Engineer: The target is a DGC domain-containing protein from Thermodesulfitimonas autotrophica: MEKQDGHRVAIFTCAGGSNTGQTANAAGVKLAQAGLGYLACLAGVGAGAENTLKKLAQAQKVVVIDGCPVACAKGMLEKAGVKVDCHVEVMALGVKKDLGVLVPDPAAVARVCEAVKEEMERRGSKAE

The starting nanobody, numbered sequentially like the target, is: EVQLVESGGGLVQAGGSLRLSCVASGITLENGHQAWYRQPPGNERDWVATILKSKTFYADSVKGRFTVSRDNAKNTLYLQMNSLEPEDTATYYCWDRDENIWGQGTLVTVSS

Modelled complex:
């Protein structure tokens, strides 16, 4: 059974200019506050910020929540050489993109949070 | 089969040095994400050092004393440990994060 605490799981979210991106970020915030991990700075990864990368270097699991199929957050991590362990895409859960609406629907945020928890439990229960 | 095999552990006097090796087979370490962790007796496994592509990062407790490096030709990860202290006594594990593969560990005992 591997050791886990909230600081060893890094949560990245799409910064997004749409409702689906904002839903991803809101879900990431809720998950971090619930103790799943820490909300990590995606912009810091893109900028090569030393403190961001050092904290990420200590992470054992990397969770990414993207708003849409473009998967920008996942792409940025892969470009930095960081493998994504759990990837959830908001639109794949049936949330429709609406560029005129930025405030996320609480029900959609809850669906994303549950999807992340289920994926993490599936992967965690399969340890060696 | 994919394996990471650590070696180089042993008994050493405080102030001494050791070099740990982690030889990979079945995976390529080059340009990857690897780390060293250690588990002191009766304690949880702690992060020691990471190499991410060409960048390296260290826990504050080992700063200036330990160096992580990778020899791509030998597909081997190293941990050079200098100025060892009794508190460095632990089983040291190498980890390839990309494949989520751990080695079996090598014991380092630092006597005072």
């Amino acid at each position: 059974m591997e050791k886990q605490d909230g600081h060893r799981v890094a949560i990245f979210t799409c910064a997004g200019g749409s409702n689906t991106g904002q839903t991803a970020n809101a879900a990431g915030v809720k998950l971090a506050q619930a103790g799943l991990g820490y909300l990590a700075c995606l912009a810091g990864v893109g900028a090569g910020a030393e403190n961001t990368l050092k904290k990420l270097a200590q992470a054992q699991k990397v969770v990414v929540i993207d708003g849409c199929p473009v998967a920008c957050a996942k792409g940025m991590l892969e470009k930095a050489g960081v493998k994504v362990d759990c990837h959830v895409e908001v639109m794949a859960l049936g949330v429709k993109k609406d560029l005129g609406v930025l405030v996320p629907d609480p029900a959609a945020v809850a669906r994303v949070c549950e999807a992340v928890k289920e994926e993490m439990e599936r992967r965690g229960s399969k340890a060696e | 089969e994919v394996q990471l095999v650590e070696s180089g552990g042993g008994l050493v006097q405080a102030g001494g040095s050791l070099r740990l090796s982690c030889v990979a087979s079945g995976i390529t370490l080059e340009n990857g994400h690897q780390a060293w962790y250690r588990q002191p007796p009766g304690n949880e496994r702690d992060w020691v050092a990471t190499i991410l592509k060409s960048k390296t990062f260290y826990a504050d407790s080992v700063k200036g004393r330990f160096t992580v490096s990778r020899d791509n030709a030998k597909n081997t990860l190293y941990l050079q440990m200098n100025s060892l202290e009794p508190e460095d006594t632990a089983t040291y594990y190498c980890w390839d994060r990309d494949e989520n593969i751990w080695g079996q560990g090598t014991l380092v005992t630092v006597s005072s």

Analyst: Every structure and every effect on binding here comes from computation, not from experiment.

Engineer: The first mutant has T to Y at position 50 and R to W at position 97. How does it fare?

Analyst: It is a far poorer predicted binder, with no reliable docking. In the starting nanobody, T50 in CDR2 hydrogen-bonds to the backbone of target A57. R97 in CDR3 lies against target V62, bonds to the K83 backbone and forms a salt bridge with D85. Tyrosine may crowd A57 and tryptophan cannot supply the charge, but their effects are inseparable here.

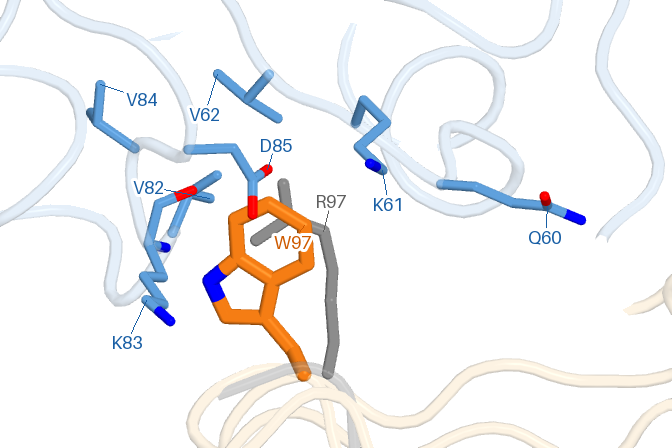
R to W at position 97, overlaid on the earlier pose near target V62, K83 and D85, with the old side chain gray, the new orange and the target blue. These views use one predicted model apiece and draw its polar contacts as dashes; only those that persist from model to model count as bonds in the text.

Engineer: What about D to N at position 98?

Analyst: Predicted affinity is essentially unchanged, so the start remains the running best. D98 in CDR3 bonds through its backbone to target K83. The uncharged asparagine bonds to the backbones of G81 and K83, while binder H33 and K53 pick up target A57 and A80. These extra contacts bring no clear benefit.

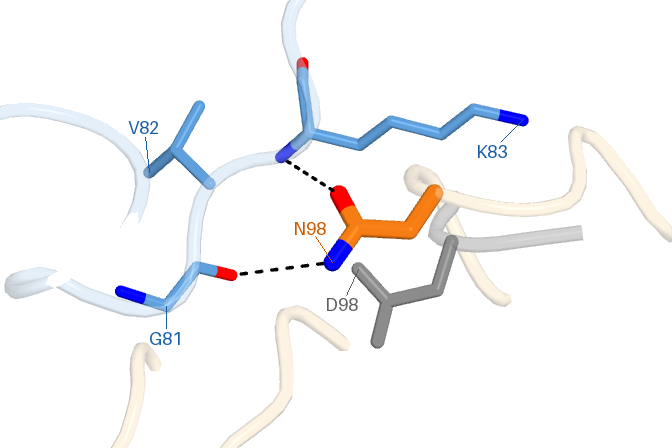
D to N at position 98, beside target G81, V82 and K83.

Engineer: And L to D at position 52, with Y to F at position 58?

Analyst: That pair is expected to reduce affinity sharply, and the binding mode becomes uncertain. Binder L52 rests against target G81 and V82, whereas Y58, also in CDR2, only grazes target K54. Putting a charge against that nonpolar patch is the likelier problem, though the lost hydroxyl could contribute.

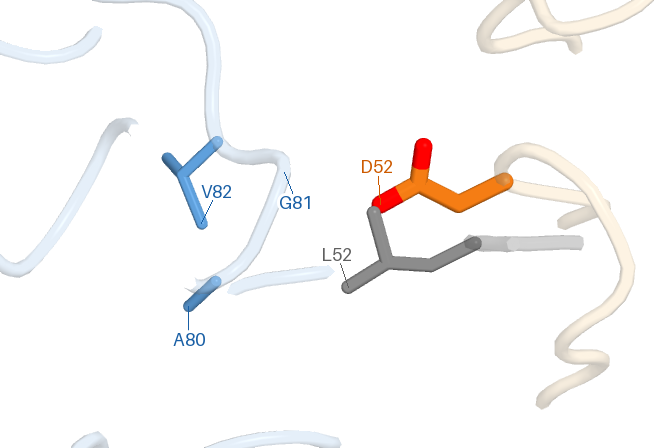
L to D at position 52, near target A80, G81 and V82.

Engineer: Next come K to Y at position 53, F to H at position 57 and D to E at position 98.

Analyst: Together they are predicted to destabilize the complex severely, leaving no dependable placement. Binder K53 bonds to the backbone of target K79, and F57 covers L53, K54 and A57 on a target helix. Tyrosine lacks lysine's amine, histidine is more polar than phenylalanine, and glutamate lengthens residue 98. Any of these could matter.

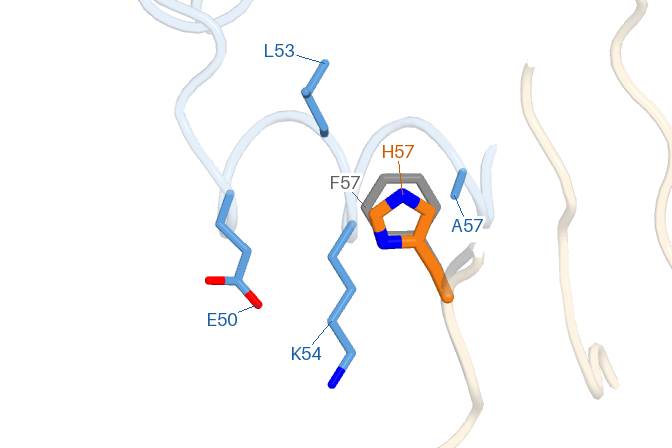
F to H at position 57, overlaid on the earlier pose near target L53, K54 and A57.

Engineer: How about L to I at position 52, F to D at position 57 and D to I at position 98?

Analyst: Expected affinity falls steeply, and no convincing pose emerges. Aspartate replaces the ring covering target L53 with a charge, plausibly a costly exchange. The isoleucines also add branching close to the backbone where the binder meets target G81 to K83, so the cause stays open.

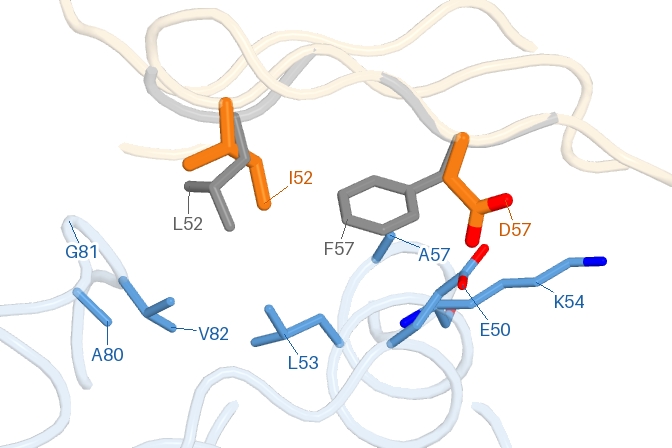
L to I at position 52 and F to D at position 57, overlaid on the earlier pose near target L53, A57 and V82.

Engineer: Suppose we combine Y to V at position 58, R to Y at position 97 and D to F at position 98.

Analyst: The result is a much poorer predicted binder that finds no settled position. Two aromatic rings replace the charged CDR3 residues that meet target K83, and tyrosine cannot form a salt bridge with D85. That seems more disruptive than trimming the lightly engaged binder Y58, but this is an inference.

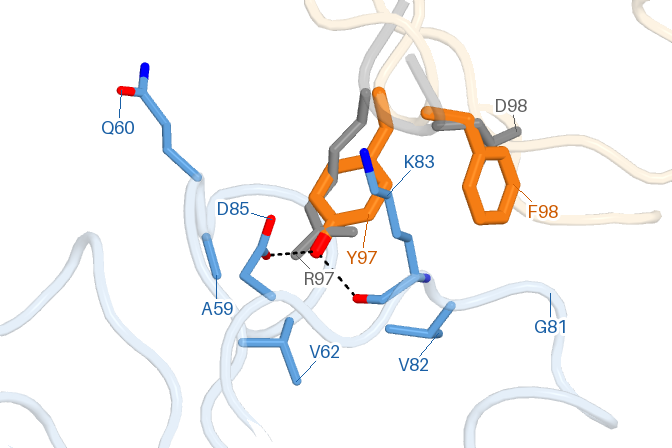
R to Y at position 97 and D to F at position 98, near target V62, K83 and D85.

Engineer: What does L to F at position 52 do?

Analyst: It leaves the predicted stability of the complex about the same. Phenylalanine covers target G81 and V82 as leucine does, although binder K53 loses its bond to target K79. The patch seems to accept a larger hydrophobic group without rewarding it.

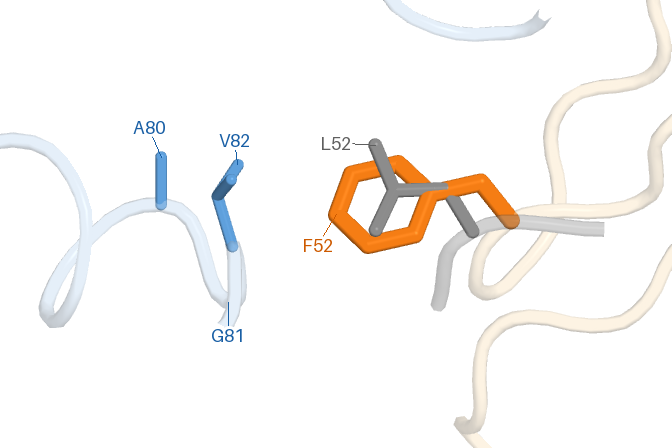
L to F at position 52, beside target A80, G81 and V82.

Engineer: Now take K to A at position 55, F to M at position 57 and D to Y at position 98.

Analyst: A large loss of affinity is expected, with no trustworthy docking. Binder K55 and F57 both lean on target L53 from CDR2. Alanine removes most of one side chain and methionine makes the other more flexible, which may loosen that grip. Tyrosine could also be too bulky beside target K83.

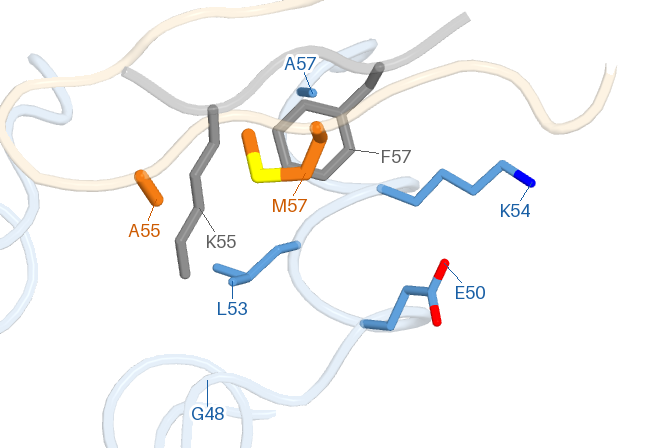
F to M at position 57 and K to A at position 55, near target L53, K54 and A57.

Engineer: And L to W at position 52, with D to N at position 98?

Analyst: This is neither a better nor a poorer predicted binder, so we keep the start. Tryptophan reaches beyond target G81 and V82 to L53 and L56, and bonds to the G81 backbone. N98 keeps a backbone bond to target K83. Binder R45 gains a bond to target R8, while binder K53 loses its bond to K79. A wider footprint need not be a better one.

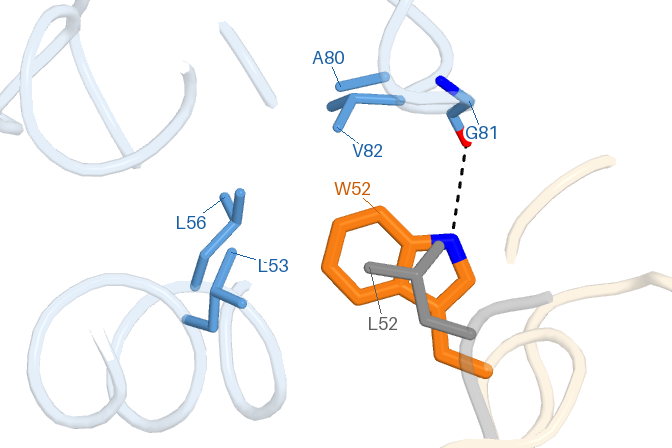
L to W at position 52, among target L53, L56, G81 and V82.

Engineer: What happens with H to T at position 33, K to H at position 55 and R to Q at position 97?

Analyst: The complex is predicted to be greatly destabilized, and its arrangement is unclear. H33 in CDR1 only brushes target A57 and G81, and binder K55 contacts target L53. Glutamine can hydrogen-bond but lacks arginine's charge for target D85. That loss is a reasonable suspect, though never isolated.

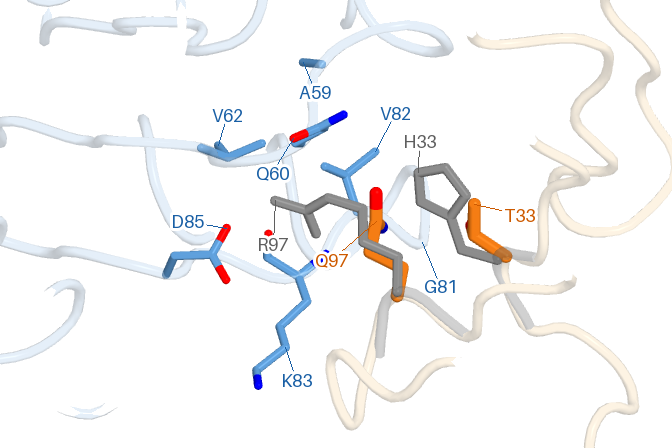
R to Q at position 97 and H to T at position 33, overlaid on the earlier pose near target V62, G81 and D85.

Engineer: Consider T to S at position 50, with D to N at position 98.

Analyst: This is expected to enhance affinity, and it becomes the running best. Serine gives up threonine's bond to target A57 and hardly reaches it. Binder H33 bonds there instead, and F57 loses its contact with that alanine. N98 bonds to the target G81 and K83 backbones and lies against V82. Asparagine alone is neutral, even with the same H33 bond, so serine appears to matter, at least in this pairing. Perhaps dropping a methyl group eases the fit.

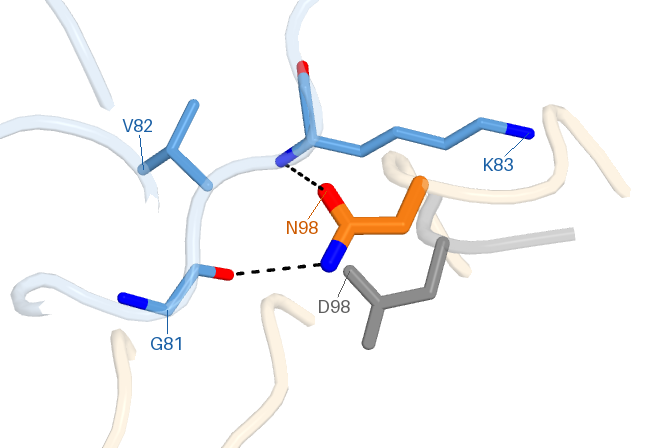
D to N at position 98, against target G81, V82 and K83.

Engineer: On that background, what about K to R at position 55?

Analyst: No real change in affinity is predicted, and lysine stays. Here it only skims target G48 and L53, whereas arginine bonds to the G48 backbone and forms a salt bridge with E50. Binder F57 regains target A57, but binder K63 loses its own bridge to E50, so the gains may be offset.

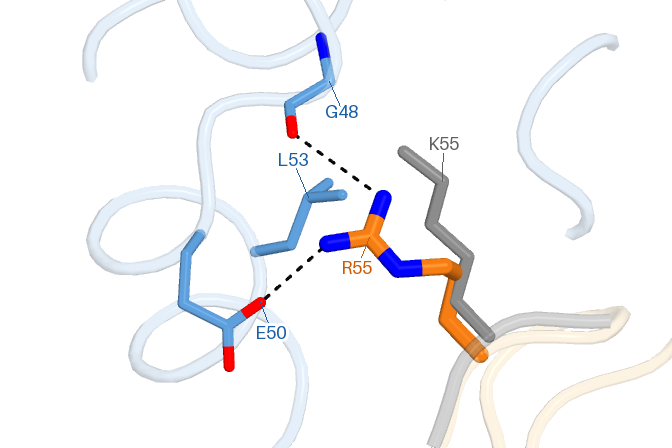
K to R at position 55, near target G48, E50 and L53.

Engineer: How do S to M at position 50 and W to V at position 95 fare?

Analyst: They make a far poorer predicted binder, lacking a reliable pose. Methionine may need more room than serine has beside target A57, while valine removes the broad CDR3 ring that rests on target Q60. Crowding, lost contact or both could be responsible.

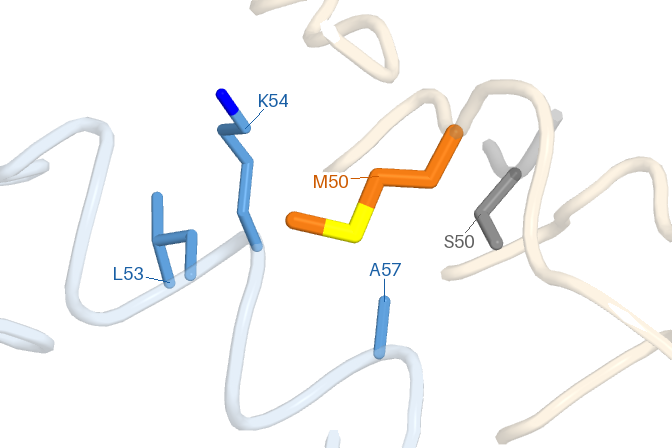
S to M at position 50, near target L53, K54 and A57.

Engineer: And F to L at position 57?

Analyst: It is predicted to stabilize the complex, giving a new running best. Phenylalanine contacts target E50, L53 and K54, and leucine keeps L53 and K54. Binder K55 settles against L53, although R97 loses a bond to the target Q60 backbone. A smaller hydrophobic side chain may fit this helix more comfortably, but the contacts alone do not explain the gain.

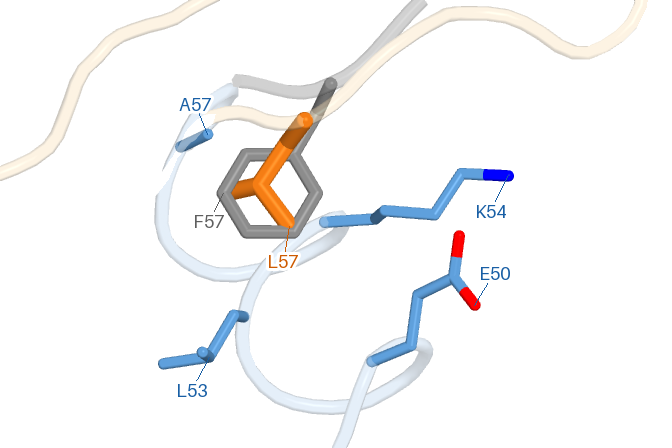
F to L at position 57, beside target E50, L53 and K54.

Engineer: Then L to F at position 52, with N to Y at position 98?

Analyst: Affinity is expected to drop heavily, and the docking is unresolved. In the running best, L52 touches target L56, A57 and V82, while N98 bonds to the G81 and K83 backbones. Phenylalanine alone is tolerated in the starting design, which points toward tyrosine displacing the small amide. However, the surroundings of L52 differ now, so doubt remains.

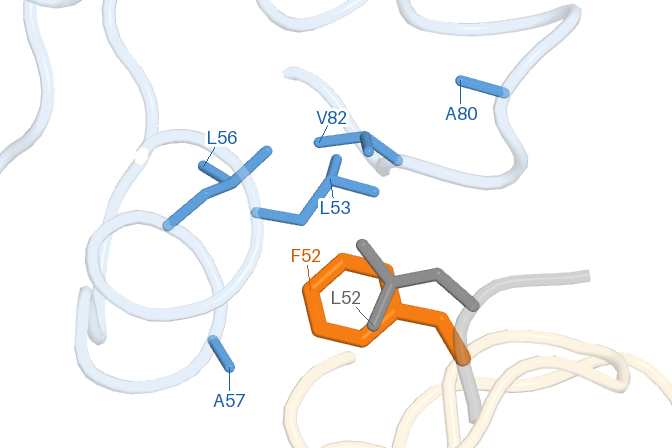
L to F at position 52, near target L56, A57 and V82.

Engineer: What about H to P at position 33, K to R at position 55 and E to N at position 99?

Analyst: This is a better predicted binder and takes over as the running best. Proline exchanges histidine's bond to target A57 for contact with G81 and V82. R55 stays against target L53 and adds a bond to the G48 backbone. Binder L52 shifts from target L56 and A57 to L53, and R97 gains a bond to the A59 backbone. Residue 99 has no lasting target contact either way. Proline may suit the nonpolar patch and stiffen CDR1, but no single mutation can take the credit.

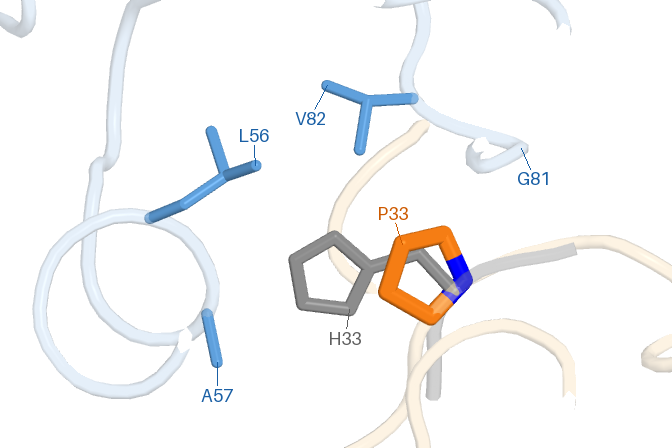
H to P at position 33, near target A57, G81 and V82.

Engineer: And S to A at position 50, R to S at position 55 and N to R at position 98?

Analyst: They are predicted to destabilize the complex badly, with no credible pose, and are not kept. Alanine removes a hydroxyl near target A57, and serine is probably too short to bridge G48 and L53. Arginine puts a long, positive side chain beside target K83, where it may clash or be repelled. Each could contribute.

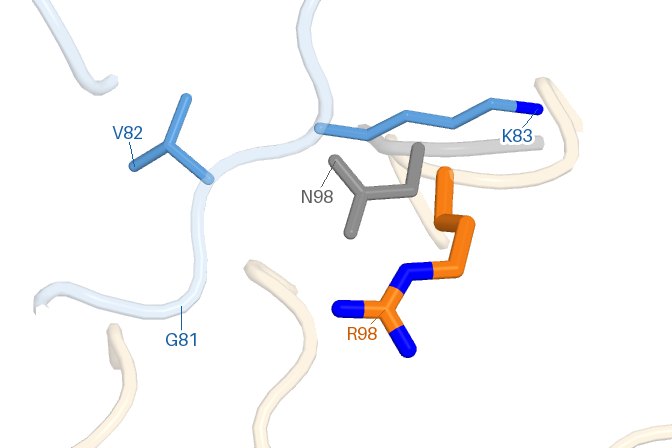
N to R at position 98, beside target G81, V82 and K83.

Engineer: Which design comes out best overall?

Analyst: The one carrying P33, S50, R55, L57, N98 and N99, a far better predicted binder than the start, with a confidently modelled interface. Its sequence is: EVQLVESGGGLVQAGGSLRLSCVASGITLENGPQAWYRQPPGNERDWVASILKSRTLYADSVKGRFTVSRDNAKNTLYLQMNSLEPEDTATYYCWDRNNNIWGQGTLVTVSS

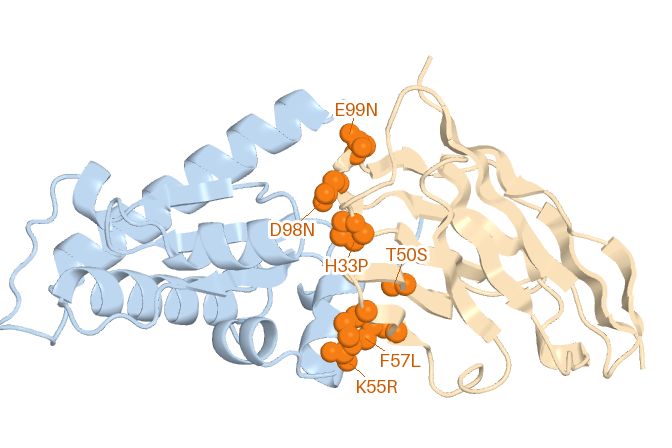
The final complex, with the target pale blue, the binder pale orange and side chains that differ from the start as orange spheres.

Engineer: What does this target want from a binder?

Analyst: The predictions favor compact nonpolar contacts surrounded by well-placed polar ones. Against target L53 and K54, leucine at binder position 57 has the clearest support. Position 52 suits a hydrophobic residue, with no benefit from extra size, and position 55 a long basic one reaching toward target G48 and L53. Small serine at 50 and proline at 33, against target G81 and V82, are favored within their combinations.

In CDR3, the favored design keeps W95 against target Q58 and Q60, R97 paired with D85, and N98 bonded to the G81 and K83 backbones. Its framework adds W47 against target K54 and Q58, with salt bridges from binder D60 to target K54 and binder K63 to target E50.

The predictions argue against bulk at binder position 50, acidic residues at 52 or 57, short side chains at 55, replacing W95 or R97, and anything larger than asparagine at 98. Those warnings all come from combined mutations, so each is tentative.